# Shaping a nanobody against an antibiotic biosynthesis monooxygenase

The target was an antibiotic biosynthesis monooxygenase from Alphaproteobacteria, possibly a single domain of the full protein. The binding site ran from a helical surface through a short loop onto a strand.

Target sequence: MKRSTFGQINRITTAAGKRDEVFQLVLTGSDKMPGCKSYVVGKDAENEDVIWVSEVWDSPDLQAASLKLPETGAAVEEAMSMIVTFETVATTAPTIAV

Starting nanobody sequence: QVQLAETGGGLVQPGGARTLSCAASESKGLLKRTGWYRQAPGKPRELVAEIKLNDGTKYGDSLKGRFTISRDNAANTVNLQMNNLAPEDTALYYCNAVYIISEGRAEYWGQGTQVTVSS

This is the structural model for those sequences.
């Protein structure tokens, strides 16, 4: 059977002209995060300064631990200088299909 | 609205040790950093230590390696271990946290906890 999972949908606004840089940094190491079941990053179709991130994790603790991974932590720290706002617009309990 | 609660202050003997803890009332946005500051009467507020989201740390120049900041994920606190305390460490110790939220940067301060080192 499917396990309970933890989902978040986050909206990031970047400094003008920095979206592409932040987009690449948010993706850094995302394929190597223990407990991550889905990590989809999208550029907003209308607002050139907005990025959306949809995440699915086995637990909130594993999401938090991802920031301590060397590659991921360094990338997040670099991205923060270019992030103007961060908002979790939804927290979900996704069901993961195989 | 984030509220920061400091615990662990009080009276301590010279050479003694003490751990201060900072807990946030709620977690919002992207936590950029949490730090400890102190202010003695008649002196400017000064950085004691700060810890970033990735556990990177920074310390004030005058602390001589006696203080350690750490994050306790199980207790959801940021702690300041203070060792070999001396009278010059007497101060009001404040927790500070900086978040990136939907309105931008948000900075929060605790009420402070008094540490008094007596002879």
């Amino acid at each position: 059977m499917k396990r309970s999972t933890f989902g978040q949908i986050n909206r990031i606004t970047t400094a003008a002209g920095k979206r592409d840089e932040v987009f690449q940094l948010v993706l850094t190491g995302s394929d190597k995060m223990p407990g991550c079941k889905s990590y989809v990053v999208g550029k907003d179709a209308e607002n050139e300064d907005v990025i959306w991130v949809s995440e699915v994790w086995d637990s909130p603790d594993l999401q938090a631990a991802s920031l301590k991974l060397p590659e991921t932590g360094a990338a997040v720290e670099e991205a923060m200088s270019m992030i103007v706002t961060f908002e979790t617009v939804a927290t979900t309990a996704p069901t993961i299909a195989v | 609205q984030v509220q920061l609660a400091e615990t662990g202050g009080g009276l301590v003997q010279p050479g003694g040790a003490r751990t201060l803890s900072c807990a946030a009332s709620e977690s919002k946005g992207l936590l950029k950093r949490t730090g400890w500051y102190r202010q003695a009467p008649g002196k400017p507020r000064e950085l004691v230590a700060e810890i970033k989201l990735n556990d990177g740390t920074k310390y004030g120049d005058s602390l001589k390696g006696r203080f350690t900041i750490s994050r306790d994920n199980a207790a959801n606190t940021v702690n300041l271990q203070m060792n070999n305390l001396a009278p010059e460490d007497t101060a009001l110790y404040y927790c500070n946290a900086v978040y990136i939220i939907s309105e931008g940067r948000a900075e929060y301060w605790g009420q402070g906890t008094q540490v008094t080192v007596s002879s």

Residues were numbered sequentially along each chain, without an antibody numbering scheme. The target's helical surface included L67, K68, V76, E77 and M80, its loop held I83, and its strand included V84 to T88.

All three of the nanobody's binding loops, or CDRs, reached this site. CDR1 rested on target M80 and F86, CDR2 faced the helical surface, and CDR3 lay against M80 and along the strand.

Nothing was measured in a laboratory: every structure and outcome came from computational prediction. Each trial made one or more replacements in the incumbent, the best nanobody design up to that point.

## CDR2 and the hydrophobic patch

Trial 1 made the replacements L53F and G56K, and the predicted hold on the target became tighter. Binder L53 had rested against target L67 and M80. The broader phenylalanine ring kept both and also reached V76 and E77. Binder G56 had lacked a steady partner, whereas lysine formed a salt bridge, a pairing of opposite charges, with target E77. The unchanged binder N54 gained a hydrogen bond to E77 too. Either fuller packing or charge pairing could have supplied the benefit, and both replacements were carried forward.

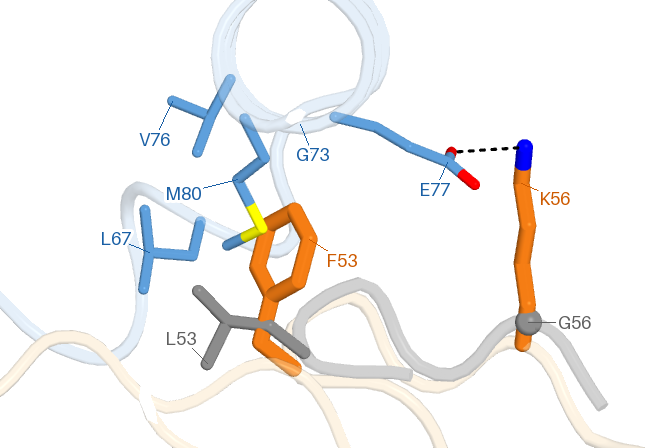
Binder L53F and G56K near target L67, V76, E77 and M80, with old side chains in gray, new ones in orange and target residues in blue. Dashes in these pictures mark polar contacts in a single prediction; the discussion ignores those that don't recur across predictions.

Trial 2 combined L30F, F53S and I100Y, which, by the prediction, would severely compromise binding. In the incumbent, binder L30, F53 and I100 had all converged on target M80, with L30 and I100 also touching F86. The variant could not be placed reliably, so its contacts were unknown. Serine removed a large nonpolar surface, and the new rings may have crowded the patch, but no single replacement could be blamed.

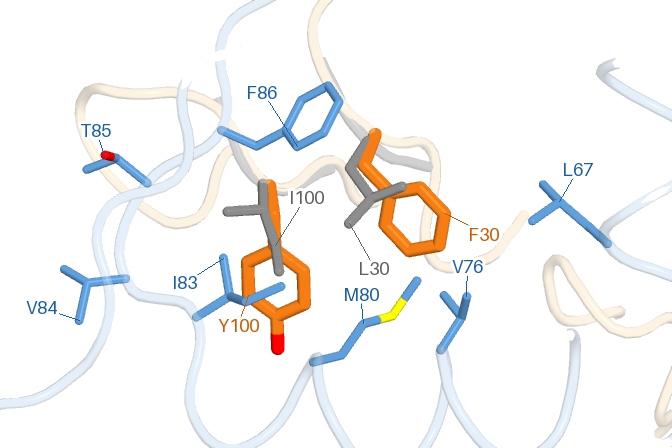
Binder I100Y and L30F, overlaid on the earlier design's pose, near target M80, I83, T85 and F86.

## The loops along the target strand

In trial 3, the K32I, I101T and S102N variant seemed, as modelled, to bind more strongly than the incumbent. Binder position 32 still touched target M80, positions 101 and 102 still hydrogen-bonded to the backbone of target F86, and 102 still leaned on E87. Those hydrogen bonds used only backbone atoms, so they could survive a change of side chain. Isoleucine may have suited the nonpolar methionine better than lysine had, although the contacts did not reveal the source of the gain. All three replacements were kept.

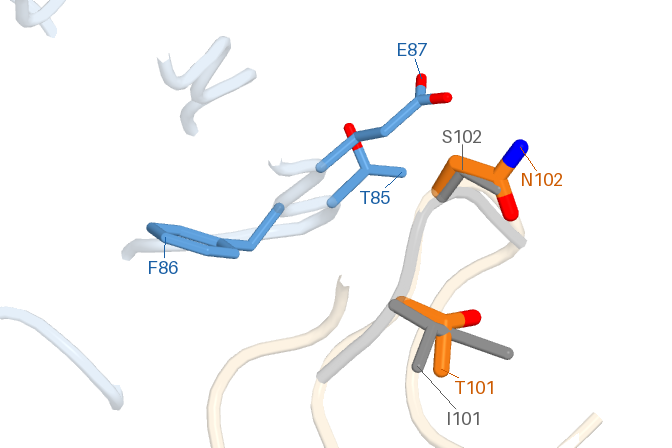
Binder S102N and I101T beside target T85, F86 and E87.

In trial 4, predicted affinity for the G29P variant stayed about the same. Binder G29 had only grazed target F86, while proline settled against it. Next door, binder K28 lost its backbone hydrogen bond with target T88. Proline restricts backbone shape, so the loop may have traded a hydrogen bond for packing. The incumbent kept its glycine.

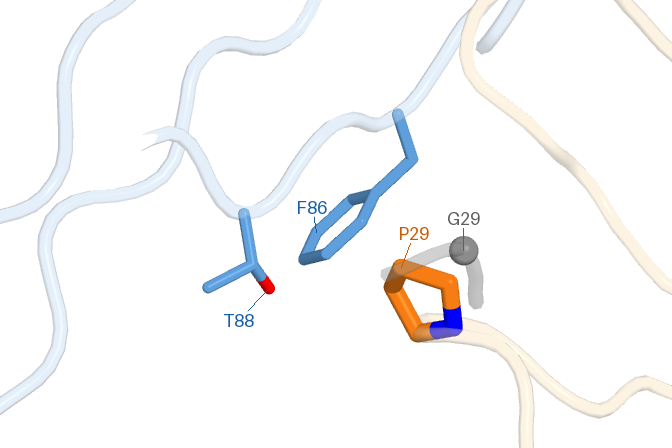
Binder G29P with target F86 and T88.

With G104R and R105S in trial 5, the modelled association deteriorated sharply. Binder G104 had brushed target V84 and T85, and the new arginine lay against V84. However, binder R105 had donated a hydrogen bond to the backbone of target M80, and the much shorter serine found no lasting contact. The lost reach may have mattered, as may the loss of a flexible glycine. Neither replacement was kept.

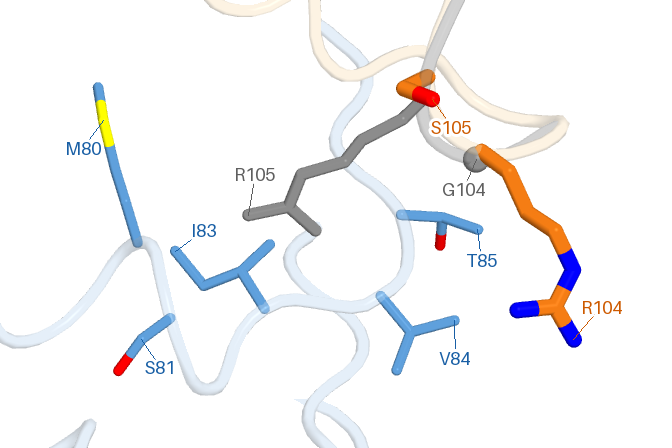
Binder R105S and G104R near target M80, I83, V84 and T85.

## Around target M80 and F86

Trial 6 introduced L30R, F53M and R105Q, and the predicted hold became far looser. Binder L30 and F53 had covered the nonpolar surface around target M80, while R105 had bonded to its backbone. No dependable arrangement emerged for the variant. A charge in that patch, the missing ring and a shorter hydrogen-bond donor were all plausible causes, and the incumbent stood.

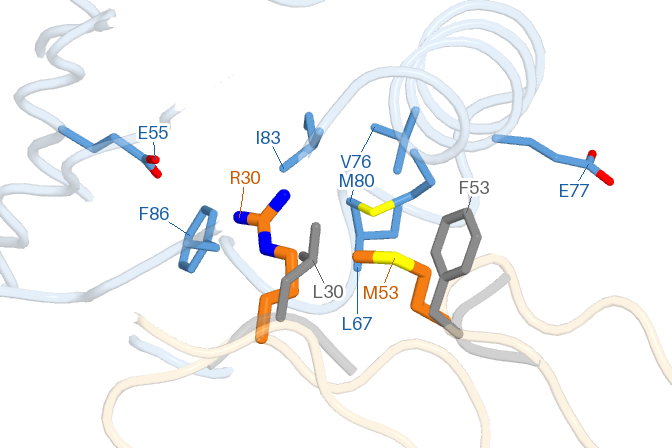
Binder F53M and L30R among target L67, V76, E77, M80 and F86.

Trial 7 tested L30Y and R105M, a pair predicted to compromise binding. Tyrosine kept the leucine's contacts with target M80 and F86 and added V76, but binder I100 lost its packing against M80. Methionine at 105 could not supply the arginine's hydrogen bond and merely skimmed target V84. The larger ring may have gained its contact at a neighbour's expense, though the missing bond could also have explained the decline. The pair was dropped.

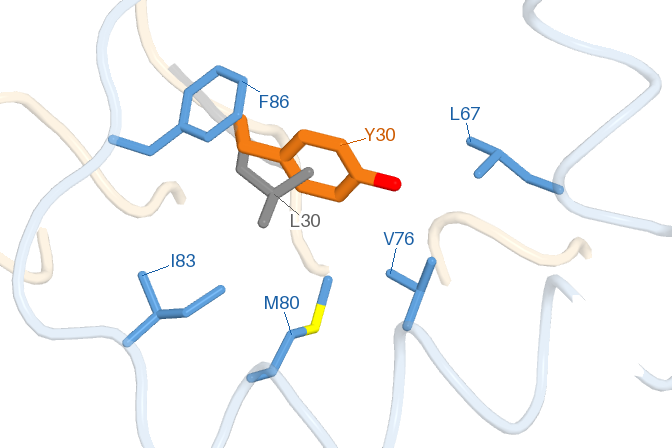
Binder L30Y near target V76, M80, I83 and F86.

In trial 8, the G29K, L30R and N102W variant appeared in the prediction to bind much less strongly than the incumbent. Binder position 29 lost its faint touch on target F86, and K28 lost its backbone bond to target T88. Binder R30 still met M80 and F86, while W102 preserved the asparagine's contacts. Elsewhere, binder K52 gained packing against target E77, and N54 bonded to the backbone of target G73.

A contact need not be favorable: charged groups prefer water, so arginine may have been costly where leucine had fitted. With three simultaneous replacements this remained an inference, and none was retained.

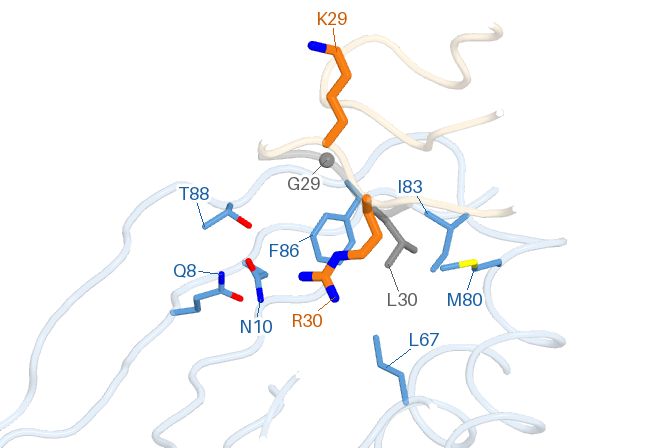
Binder L30R and G29K near target M80, I83, F86 and T88.

## The helical surface at target E77

In trial 9, predicted affinity for the K52Y, F53D and N54D variant fell steeply. Binder K52 had formed a salt bridge with target E77, N54 had hydrogen-bonded to it, and F53 had covered the adjoining nonpolar surface. The variant's position was too uncertain to assign contacts. Removing a positive charge and adding two negative ones near a glutamate probably caused repulsion, on top of losing the ring. The incumbent remained.

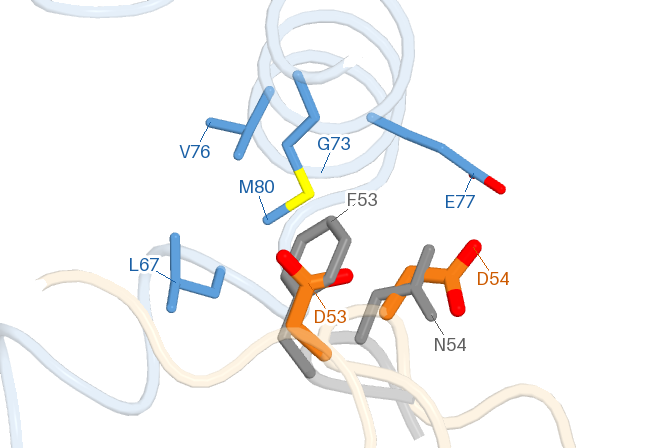
Binder F53D and N54D, overlaid on the earlier design's pose, near target L67, V76, E77 and M80.

With F53Y in trial 10, the computed association seemed to hold. Tyrosine kept the packing against target L67, V76 and M80, but not E77. Binder N54 and K56 also lost their bonds to E77, and I32 lost contact with M80. That these losses cost so little suggested that an aromatic ring on the nonpolar surface mattered more than a complete polar network. With no gain, F53 stayed.

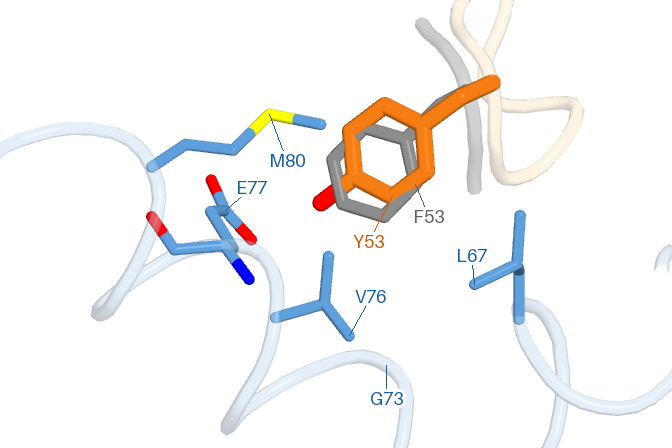
Binder F53Y beside target L67, V76, E77 and M80.

## The rim of the interface

Trial 11 made the single replacement E103R, and the predicted hold became tighter. At binder position 103, glutamate and arginine alike only brushed target T85, so direct contacts did not explain the gain. Reversing the charge might have helped at a distance, since the site included the acidic E77 and E87. R103 joined the incumbent.

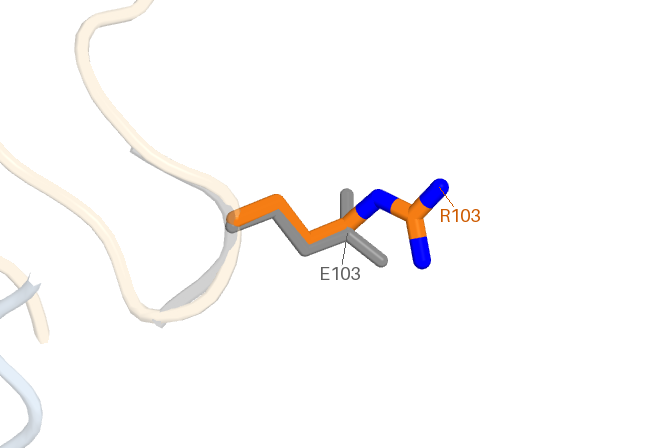
Binder E103R, with no target residue close enough to be drawn.

Trial 12 tested G29R, which was predicted to compromise binding badly. Arginine, like the glycine before it, made only glancing contact with target F86, leaving the result unexplained by contacts. Since proline had been tolerated, a strict need for glycine was unlikely. A long, positively charged side chain may have been the difficulty. G29 was retained.

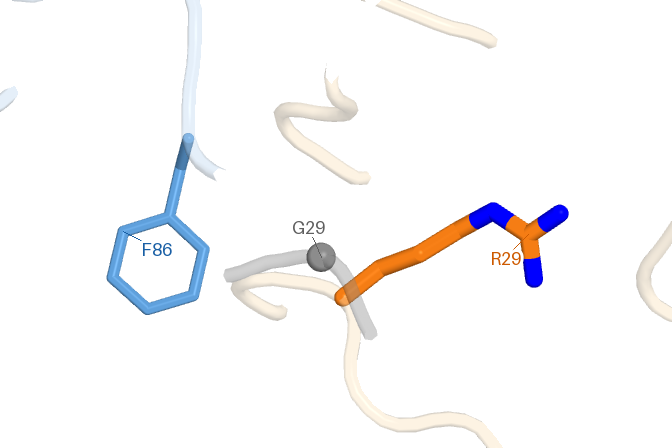
Binder G29R next to target F86.

In trial 13, the K28R and D55N variant seemed, as modelled, to bind far more weakly than the incumbent. Binder K28 had paired backbone to backbone with target T88, whereas arginine made different hydrogen bonds, to the backbones of T88 and V89. At binder position 55, neutral asparagine still lay against target K68 but lost the aspartate's salt bridge. The missing charge pair was a plausible cause, as was the altered CDR1 attachment. Both replacements were discarded.

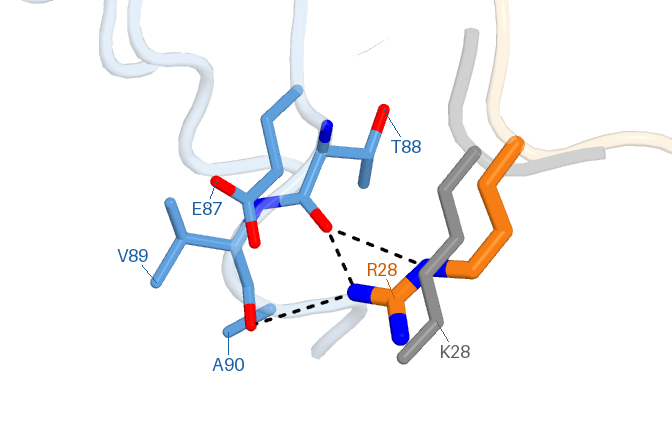
Binder K28R along target E87, T88, V89 and A90.

## Where the helix meets the strand

In trial 14, predicted affinity for the I100R variant dropped sharply. Binder I100 had nestled among target M80, I83, T85 and F86, bridging helix and strand. With arginine, no trustworthy binding arrangement was found. This lone replacement showed how sensitive the position was, probably because a largely nonpolar hollow could not accommodate a long, charged side chain. I100 stayed.

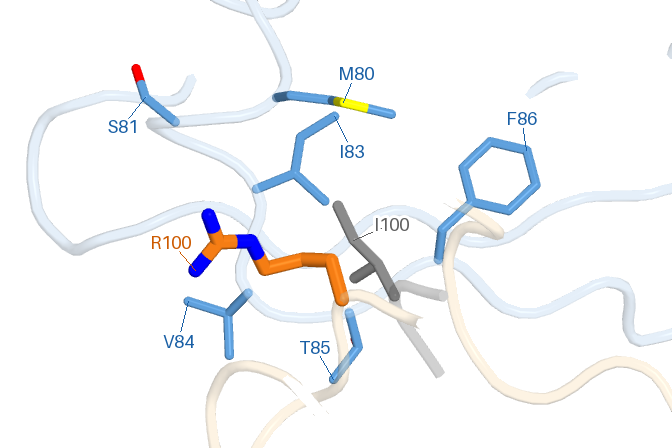
Binder I100R among target M80, I83, T85 and F86.

With L31E and I100F in trial 15, the predicted association deteriorated greatly. Binder position 31 scarcely met target M80 before or after. Phenylalanine at 100 kept M80, I83 and F86 but lost T85. A flat ring may have fitted less well than branched isoleucine, or the new glutamate may have unsettled CDR1. The trial could not separate these effects, and neither replacement was adopted.

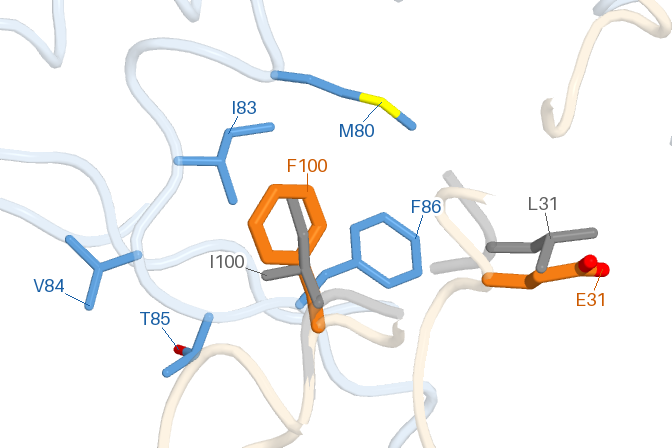
Binder I100F and L31E near target M80, I83, T85 and F86.

## CDR1 and CDR3 beside the strand

Trial 16 combined K28N, G29S and R103E, and the predicted hold was neither tighter nor looser. Binder N28 preserved the backbone bond with target T88 and added packing against it. Positions 29 and 103 remained in marginal contact with target F86 and T85, respectively. Because R103E undid an earlier gain, the CDR1 replacements may have compensated for it. The incumbent was unchanged.

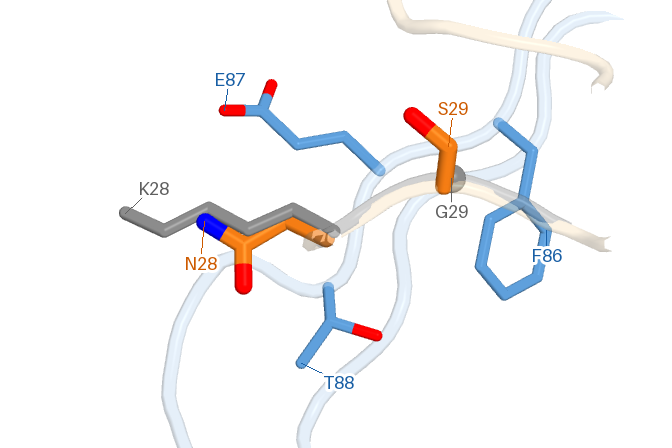
Binder K28N and G29S beside target F86, E87 and T88.

Trial 17 restored two starting residues through I32K and N102S, which the prediction indicated would weaken binding. Binder position 32 still touched target M80, and 102 kept its contacts with F86 and E87. However, binder R105 lost the hydrogen bonds it had been making to the backbones of target M80 and I83. Since T101 stayed in place, I32, N102 or both evidently contributed, perhaps by helping position R105. The reversals were not kept.

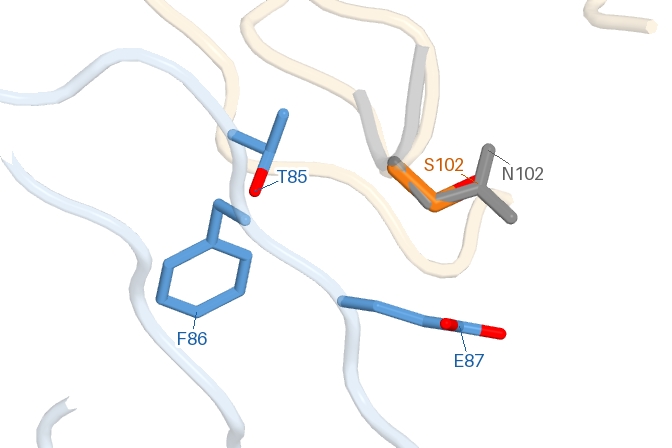
Binder N102S beside target T85, F86 and E87.

## The whole interface

The best design was the incumbent established in trial 11. It carried K32I, L53F, G56K, I101T, S102N and E103R, and its predicted binding was far better than that of the starting nanobody, with a confidently modelled interface.

Final nanobody sequence: QVQLAETGGGLVQPGGARTLSCAASESKGLLIRTGWYRQAPGKPRELVAEIKFNDKTKYGDSLKGRFTISRDNAANTVNLQMNNLAPEDTALYYCNAVYITNRGRAEYWGQGTQVTVSS

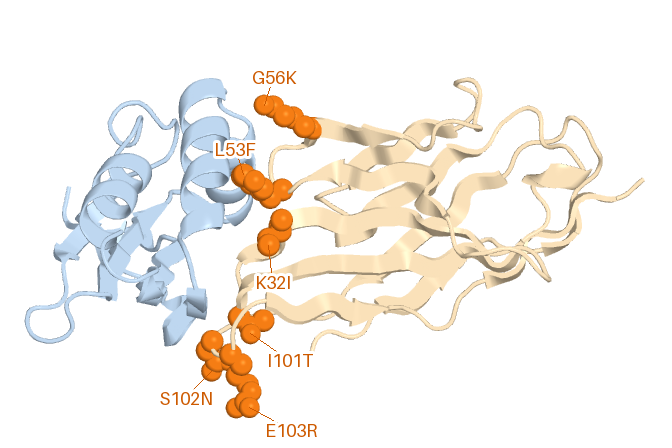
The final complex, with the target in pale blue, the binder in pale orange and side chains that differ from the start as orange spheres.

The predictions favored a nonpolar center around target M80 and F86, built from binder L30, I100 and an aromatic residue at 53, either phenylalanine or tyrosine. Along the strand, binder positions 101 and 102 paired with the backbone of target F86, and position 28 with that of T88. Several side chains supported these bonds, though I32 together with N102 fared better than the starting pair.

Around that center, the favored design matched target E77 with binder K52, N54 and K56, although the last two contacts appeared dispensable with Y53. It also paired target K68 with binder D55 and used R105 to reach the backbones of target M80 and I83. Arginine was preferred to glutamate at 103 when changed alone.

The predictions argued most directly against arginine at binder positions 29 and 100. Less certainly, because the replacements came in groups, they disfavored charged or aromatic residues at 30, larger rings at 100, small polar residues at 53, acids facing target E77, and the loss of D55 or R105.